# Designing a minibinder for an Alcanivorax DUF2591 protein

The target is a DUF2591 domain-containing protein from Alcanivorax.

Target sequence: MTKRIAIAELEGVALDWAVAEAEGLERIESQPPLIRHWLDQYGTPMSGTWCPTEDWSQCGPLMDEHLYRIDKPVNGDKCWAQTHDMKTIQGGPNRLIAACRAIVAAQNPSGFVDVPDELVEGE

Starting binder sequence: MSEEEKERAKFLLKQAIEEAKGDEDLFYFFGAVYNALVDGSIDVDLMLQAISKEPKAKKLFEKIIA

All structures and effects described here come from computational prediction, and none has been confirmed by experiment.

## Helices 2 and 3 against the target

Round 1 pairs the binder mutations Y28L and E54K, and predicted affinity falls. In the starting design, Y28 on helix 2 rests against the target's M86 and K87, while the loop residue E54 forms a salt bridge with the target's R69. The variant cannot be placed reliably. Losing the aromatic ring could matter, as could putting a positive charge beside an arginine. The starting design remains the current lead.

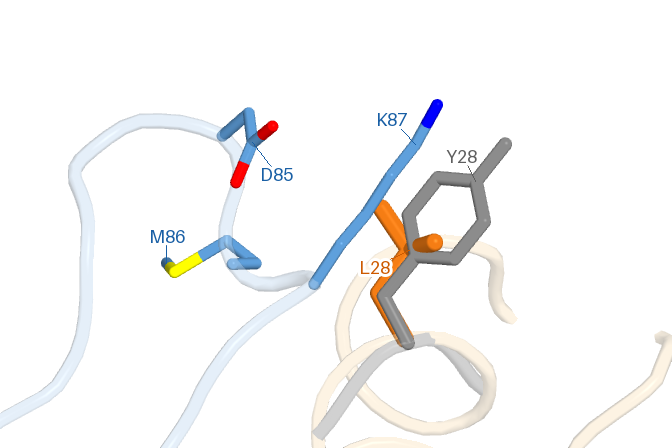
Y28L overlaid on the earlier pose near target D85, M86 and K87, with the old side chain in gray, the new one in orange and target residues in blue. The close-ups each come from a single predicted structure, whose polar contacts are dashed; some don't hold up in repeat predictions, and the text doesn't count them.

Round 2 makes D39Q on helix 2, and predicted affinity rises sharply. The aspartate only grazes the target's A8, whereas the glutamine hydrogen bonds to the target's Q90. Its extra methylene and neutral amide probably supply the reach and chemistry for that bond. This variant becomes the current lead.

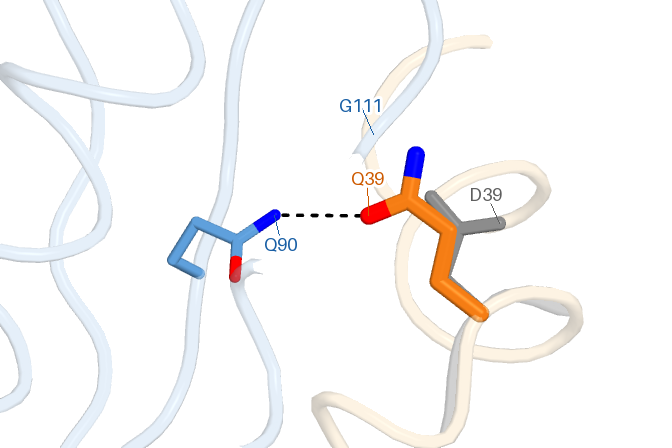
D39Q with target Q90 and G111.

In round 3, D25K and A50I together are predicted to be helpful. On helix 2, D25 brushes the target's M86, and K25 finds no lasting partner. On helix 3, A50 touches the target's W80, while I50 reaches both W80 and I89; the binder's K53 also settles against W80. Fuller hydrophobic packing is a plausible cause, although neither mutation is tested alone. Both carry forward.

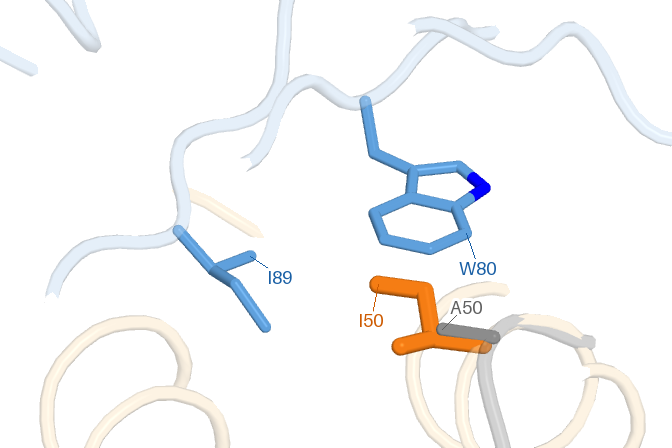
A50I with target W80 and I89.

## Position 53 and the surrounding surface

Round 4 tries K53R on helix 3, and predicted affinity holds about steady. Arginine preserves the salt bridge to the target's D71 but gives up lysine's contact with W80, a loss that seems to cost little. The current lead keeps K53.

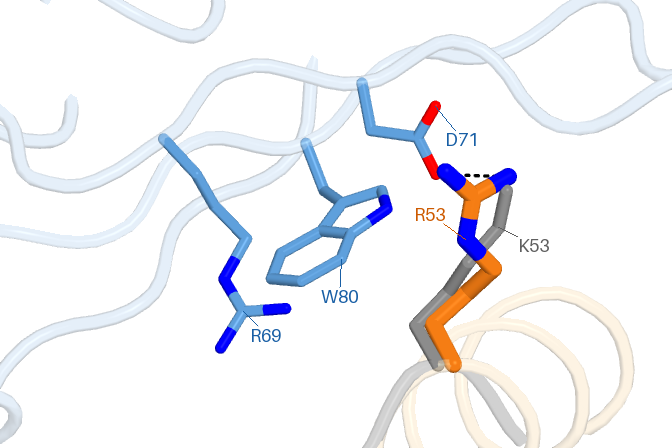
K53R with target R69, D71 and W80.

E19K, in round 5, is predicted to be harmless. Neither side chain at this helix 1 position engages the target consistently, which probably explains why the charge reversal makes little difference. It is not adopted.

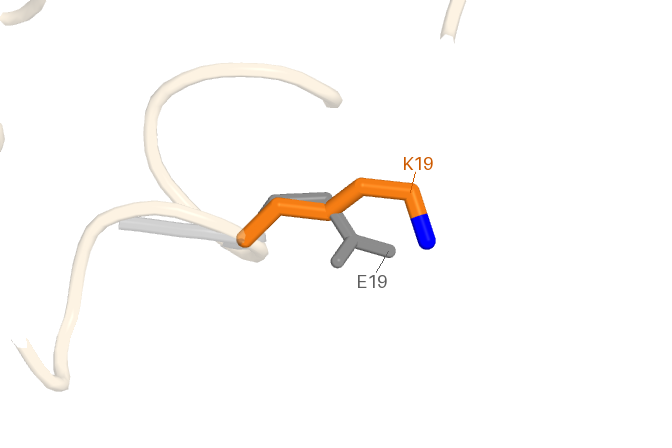
E19K, with no target residue near enough to draw.

Round 6 combines G31T with K53R and leaves predicted affinity essentially unchanged. Position 31 on helix 2 has no persistent target contact as glycine or threonine. This time R53 retains both of lysine's target partners, D71 and W80, so the interface looks much as before. Neither mutation is kept.

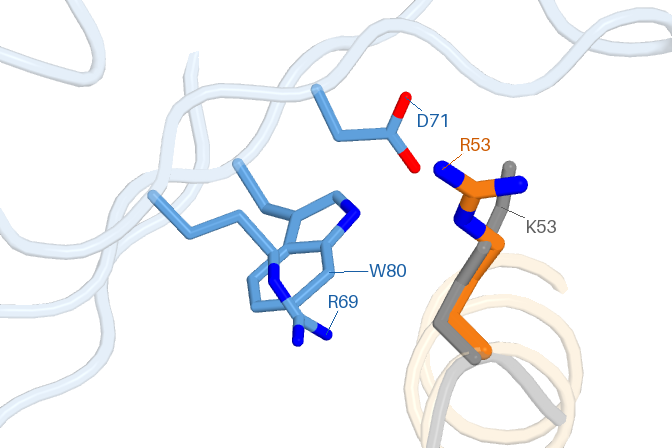
K53R in the double mutant, with target R69, D71 and W80.

## Around the target's W80, I89 and Q90

With A36Q in round 7, predicted affinity falls steeply. The binder's A36, on helix 2, sits against I89 in a target strand, and the glutamine variant has no dependable binding geometry. A methyl group likely suits this close hydrophobic contact, where a longer, polar side chain would be crowded. The current lead stands.

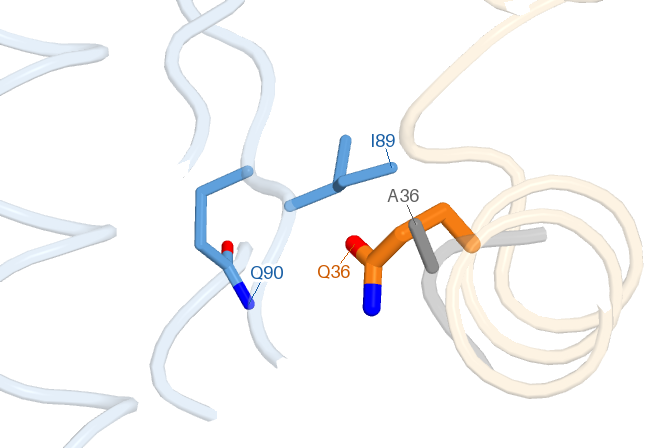
A36Q with target I89 and Q90.

Round 8 introduces L46A and E54L, which are predicted to be very harmful. L46 on helix 3 lies against the target's P73 and W80, and E54 pairs with the target's R69. Alanine offers less hydrophobic surface and leucine cannot form a salt bridge, so either may contribute. The variant's position on the target is uncertain, and it is dropped.

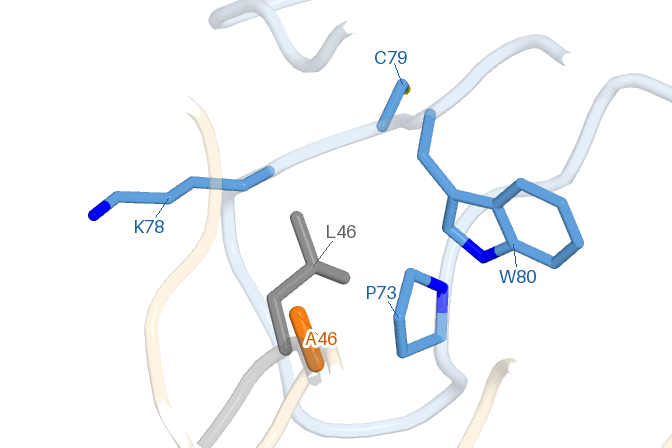
L46A with target P73, K78, C79 and W80.

Round 9 brings S41L and I50V, and predicted affinity falls a long way. The binder's loop residue S41 nestles against the target's Q90 and hydrogen bonds to both Q90 and the backbone of G91. A leucine side chain can make neither bond, and valine shortens the group spanning the target's W80 and I89. No convincing complex emerges to show which matters more, and both are discarded.

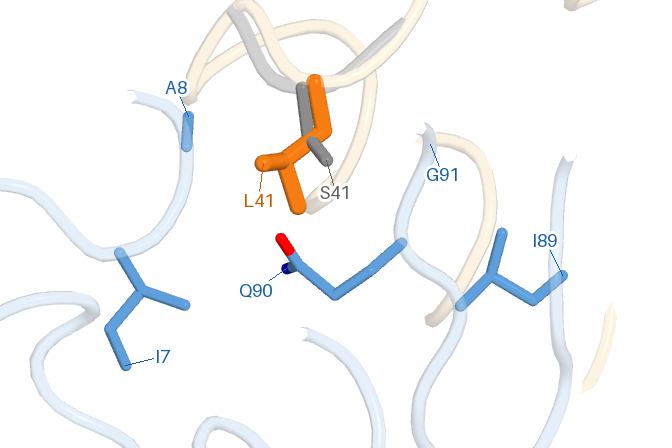
S41L overlaid on the earlier pose, with target I7, A8, I89, Q90 and G91.

S41N and L46V, in round 10, are predicted to be strongly harmful. Asparagine is polar but may not fit where the serine hydroxyl meets the target's Q90 and G91, while valine may be too short to cover the target's P73 and W80. Both explanations are tentative because the variant does not dock reliably. The current lead is unchanged.

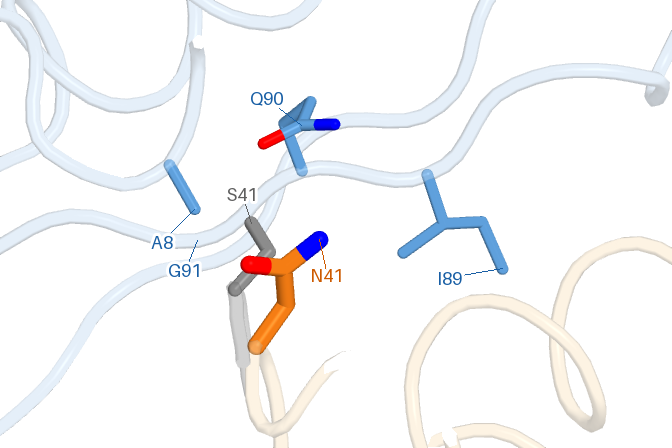
S41N with target A8, I89, Q90 and G91.

## Polar contacts and the target's R69 and D71

Round 11 reverses a charge with K53D, and predicted affinity hardly moves. Lysine's contacts with the target's D71 and W80 give way to a salt bridge with the target's R69, although the aspartate also lies near the negative D71. Having both charges nearby may let this position accept either sign. K53 stays.

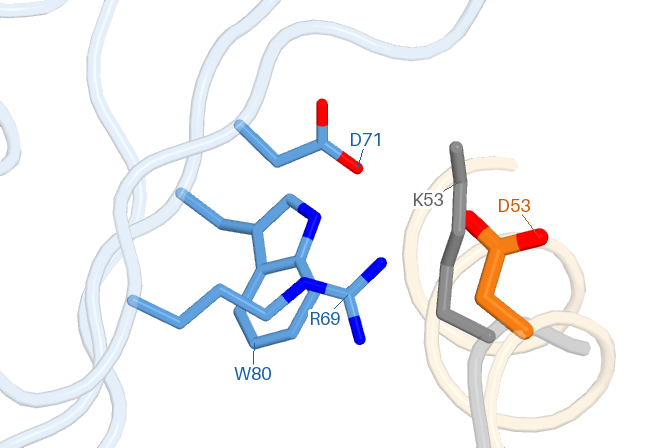
K53D with target R69, D71 and W80.

After Q39N and K53N in round 12, predicted affinity falls. N39 loses the hydrogen bond to the target's Q90 and merely skims A8, as the original aspartate does. N53 replaces lysine's salt bridge and packing with a hydrogen bond to the target's D71. Since position 53 tolerates other changes, the shorter side chain at 39 is the likelier cause, though it is not isolated here. The pair is set aside.

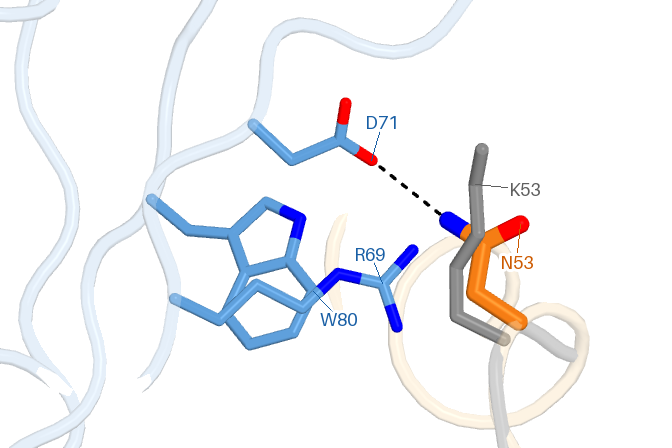
K53N with target R69, D71 and W80.

Round 13 swaps two loop acids, D43E and E54D, and is predicted to be harmless. D43 has only a marginal contact with the target's K78 in the current lead, and E43 has no stable one. D54 maintains the salt bridge to the target's R69, suggesting that either acid can reach it. Neither mutation carries forward.

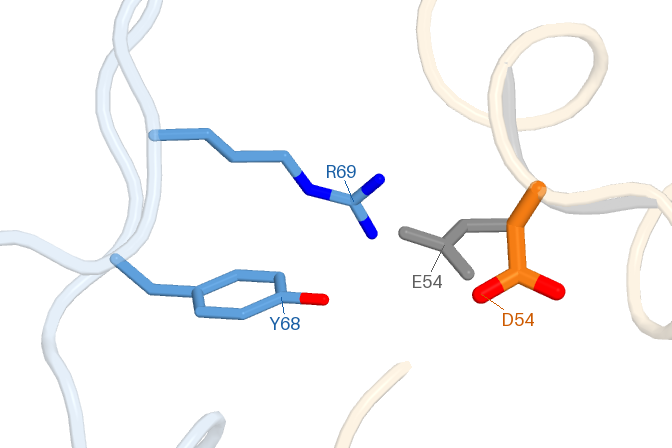
E54D with target Y68 and R69.

## The faces of helices 2 and 3

In round 14, F29I and A36L are predicted to be severely harmful. Both F29 and A36 press against the target's I89, and the variant has no trustworthy pose. Crowding at 36 would agree with round 7, but losing the aromatic ring at 29 may also count. The current lead keeps both original residues.

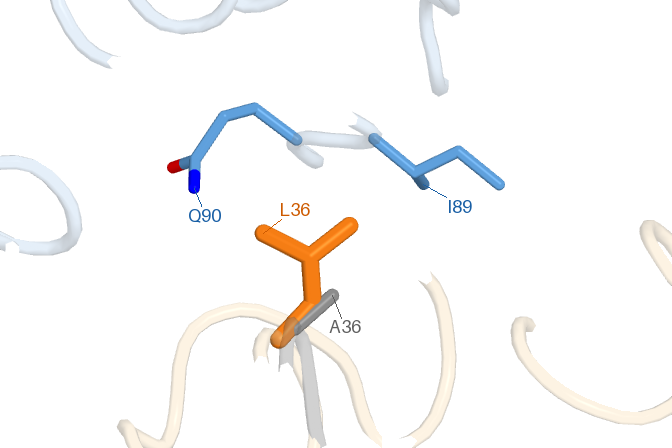
A36L overlaid on the earlier pose, with target I89 and Q90.

Round 15 tests V33I with L46G, and predicted affinity falls sharply. V33 on helix 2 only just reaches the target's I89, whereas L46 covers the target's P73 and W80. Glycine removes that side chain and can destabilize a helix, though added bulk at 33 cannot be ruled out as a cause. The new contacts are unresolved, and the variant is rejected.

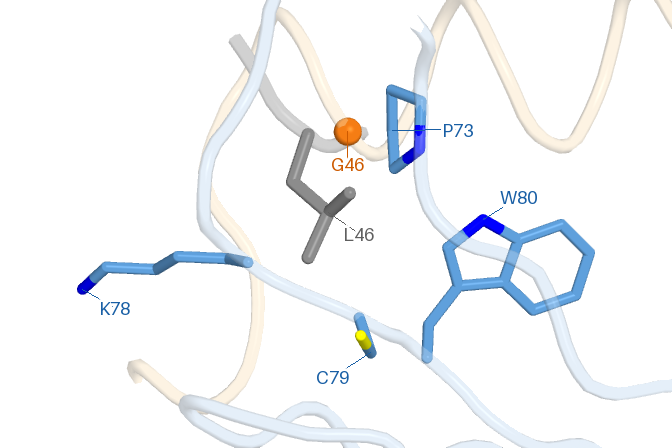
L46G with target P73, K78, C79 and W80.

Round 16 joins G31T to Q49H, and predicted affinity rises. Position 31 again has no regular partner. On helix 3, Q49 leans on the target's P73; H49 keeps that contact, adds packing against W80 and hydrogen bonds to D71, while the binder's K53 loses its salt bridge to D71. Histidine's flat, polar ring seems suited to this mixed surface, and round 6 suggests that T31 adds little, although Q49H is never tested alone. Both mutations enter the current lead.

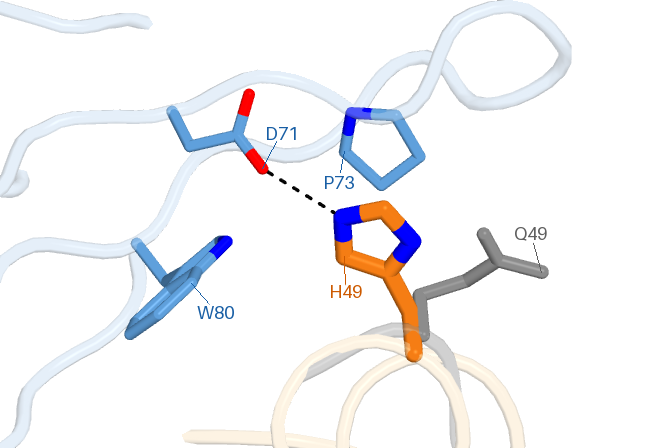
Q49H with target D71, P73 and W80.

A36R and D43P, in round 17, are predicted to be highly harmful. In the current lead, A36 meets the target's I89 and D43 forms a salt bridge with the target's K78. Arginine probably overfills the alanine site, while proline removes a charge and constrains the loop. The variant cannot be positioned with confidence and is not kept.

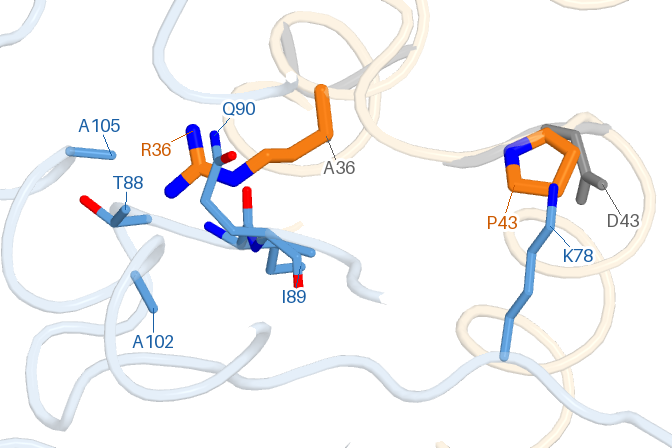
A36R and D43P overlaid on the earlier pose, with target residues including K78, T88, I89 and Q90.

## The interface as a whole

The best design comes from round 16 and carries D25K, G31T, D39Q, Q49H and A50I. Its predicted affinity is far above that of the starting design, and its interface is modelled with confidence.

Final binder sequence: MSEEEKERAKFLLKQAIEEAKGDEKLFYFFTAVYNALVQGSIDVDLMLHIISKEPKAKKLFEKIIA

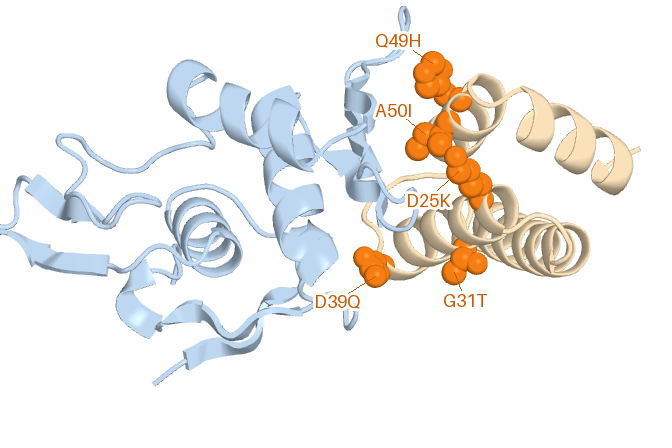
The final complex, with the target in pale blue, the binder in pale orange and side chains that differ from the start as orange spheres.

The predictions favor a binder that covers the target's P73, W80 and I89 with closely fitting hydrophobic groups: F29, A32 and A36 on helix 2, and L46 and I50 on helix 3. The binder's aromatic Y28 extends this packing to the target's M86 and K87.

Around that patch, they favor polar side chains of suitable reach: glutamine at 39 for the target's Q90, serine at 41 for Q90 and the G91 backbone, and probably histidine at 49 for D71, P73 and W80. Of these, only Q39 is supported by a single mutation. An acid at binder position 54 complements the target's R69, while position 53 accepts either charge.

The predictions argue against enlarging binder position 36, shortening 39 or 46, replacing S41 and removing the acid at 54. Apart from those at 36 and 39, these cautions rest entirely on paired mutations.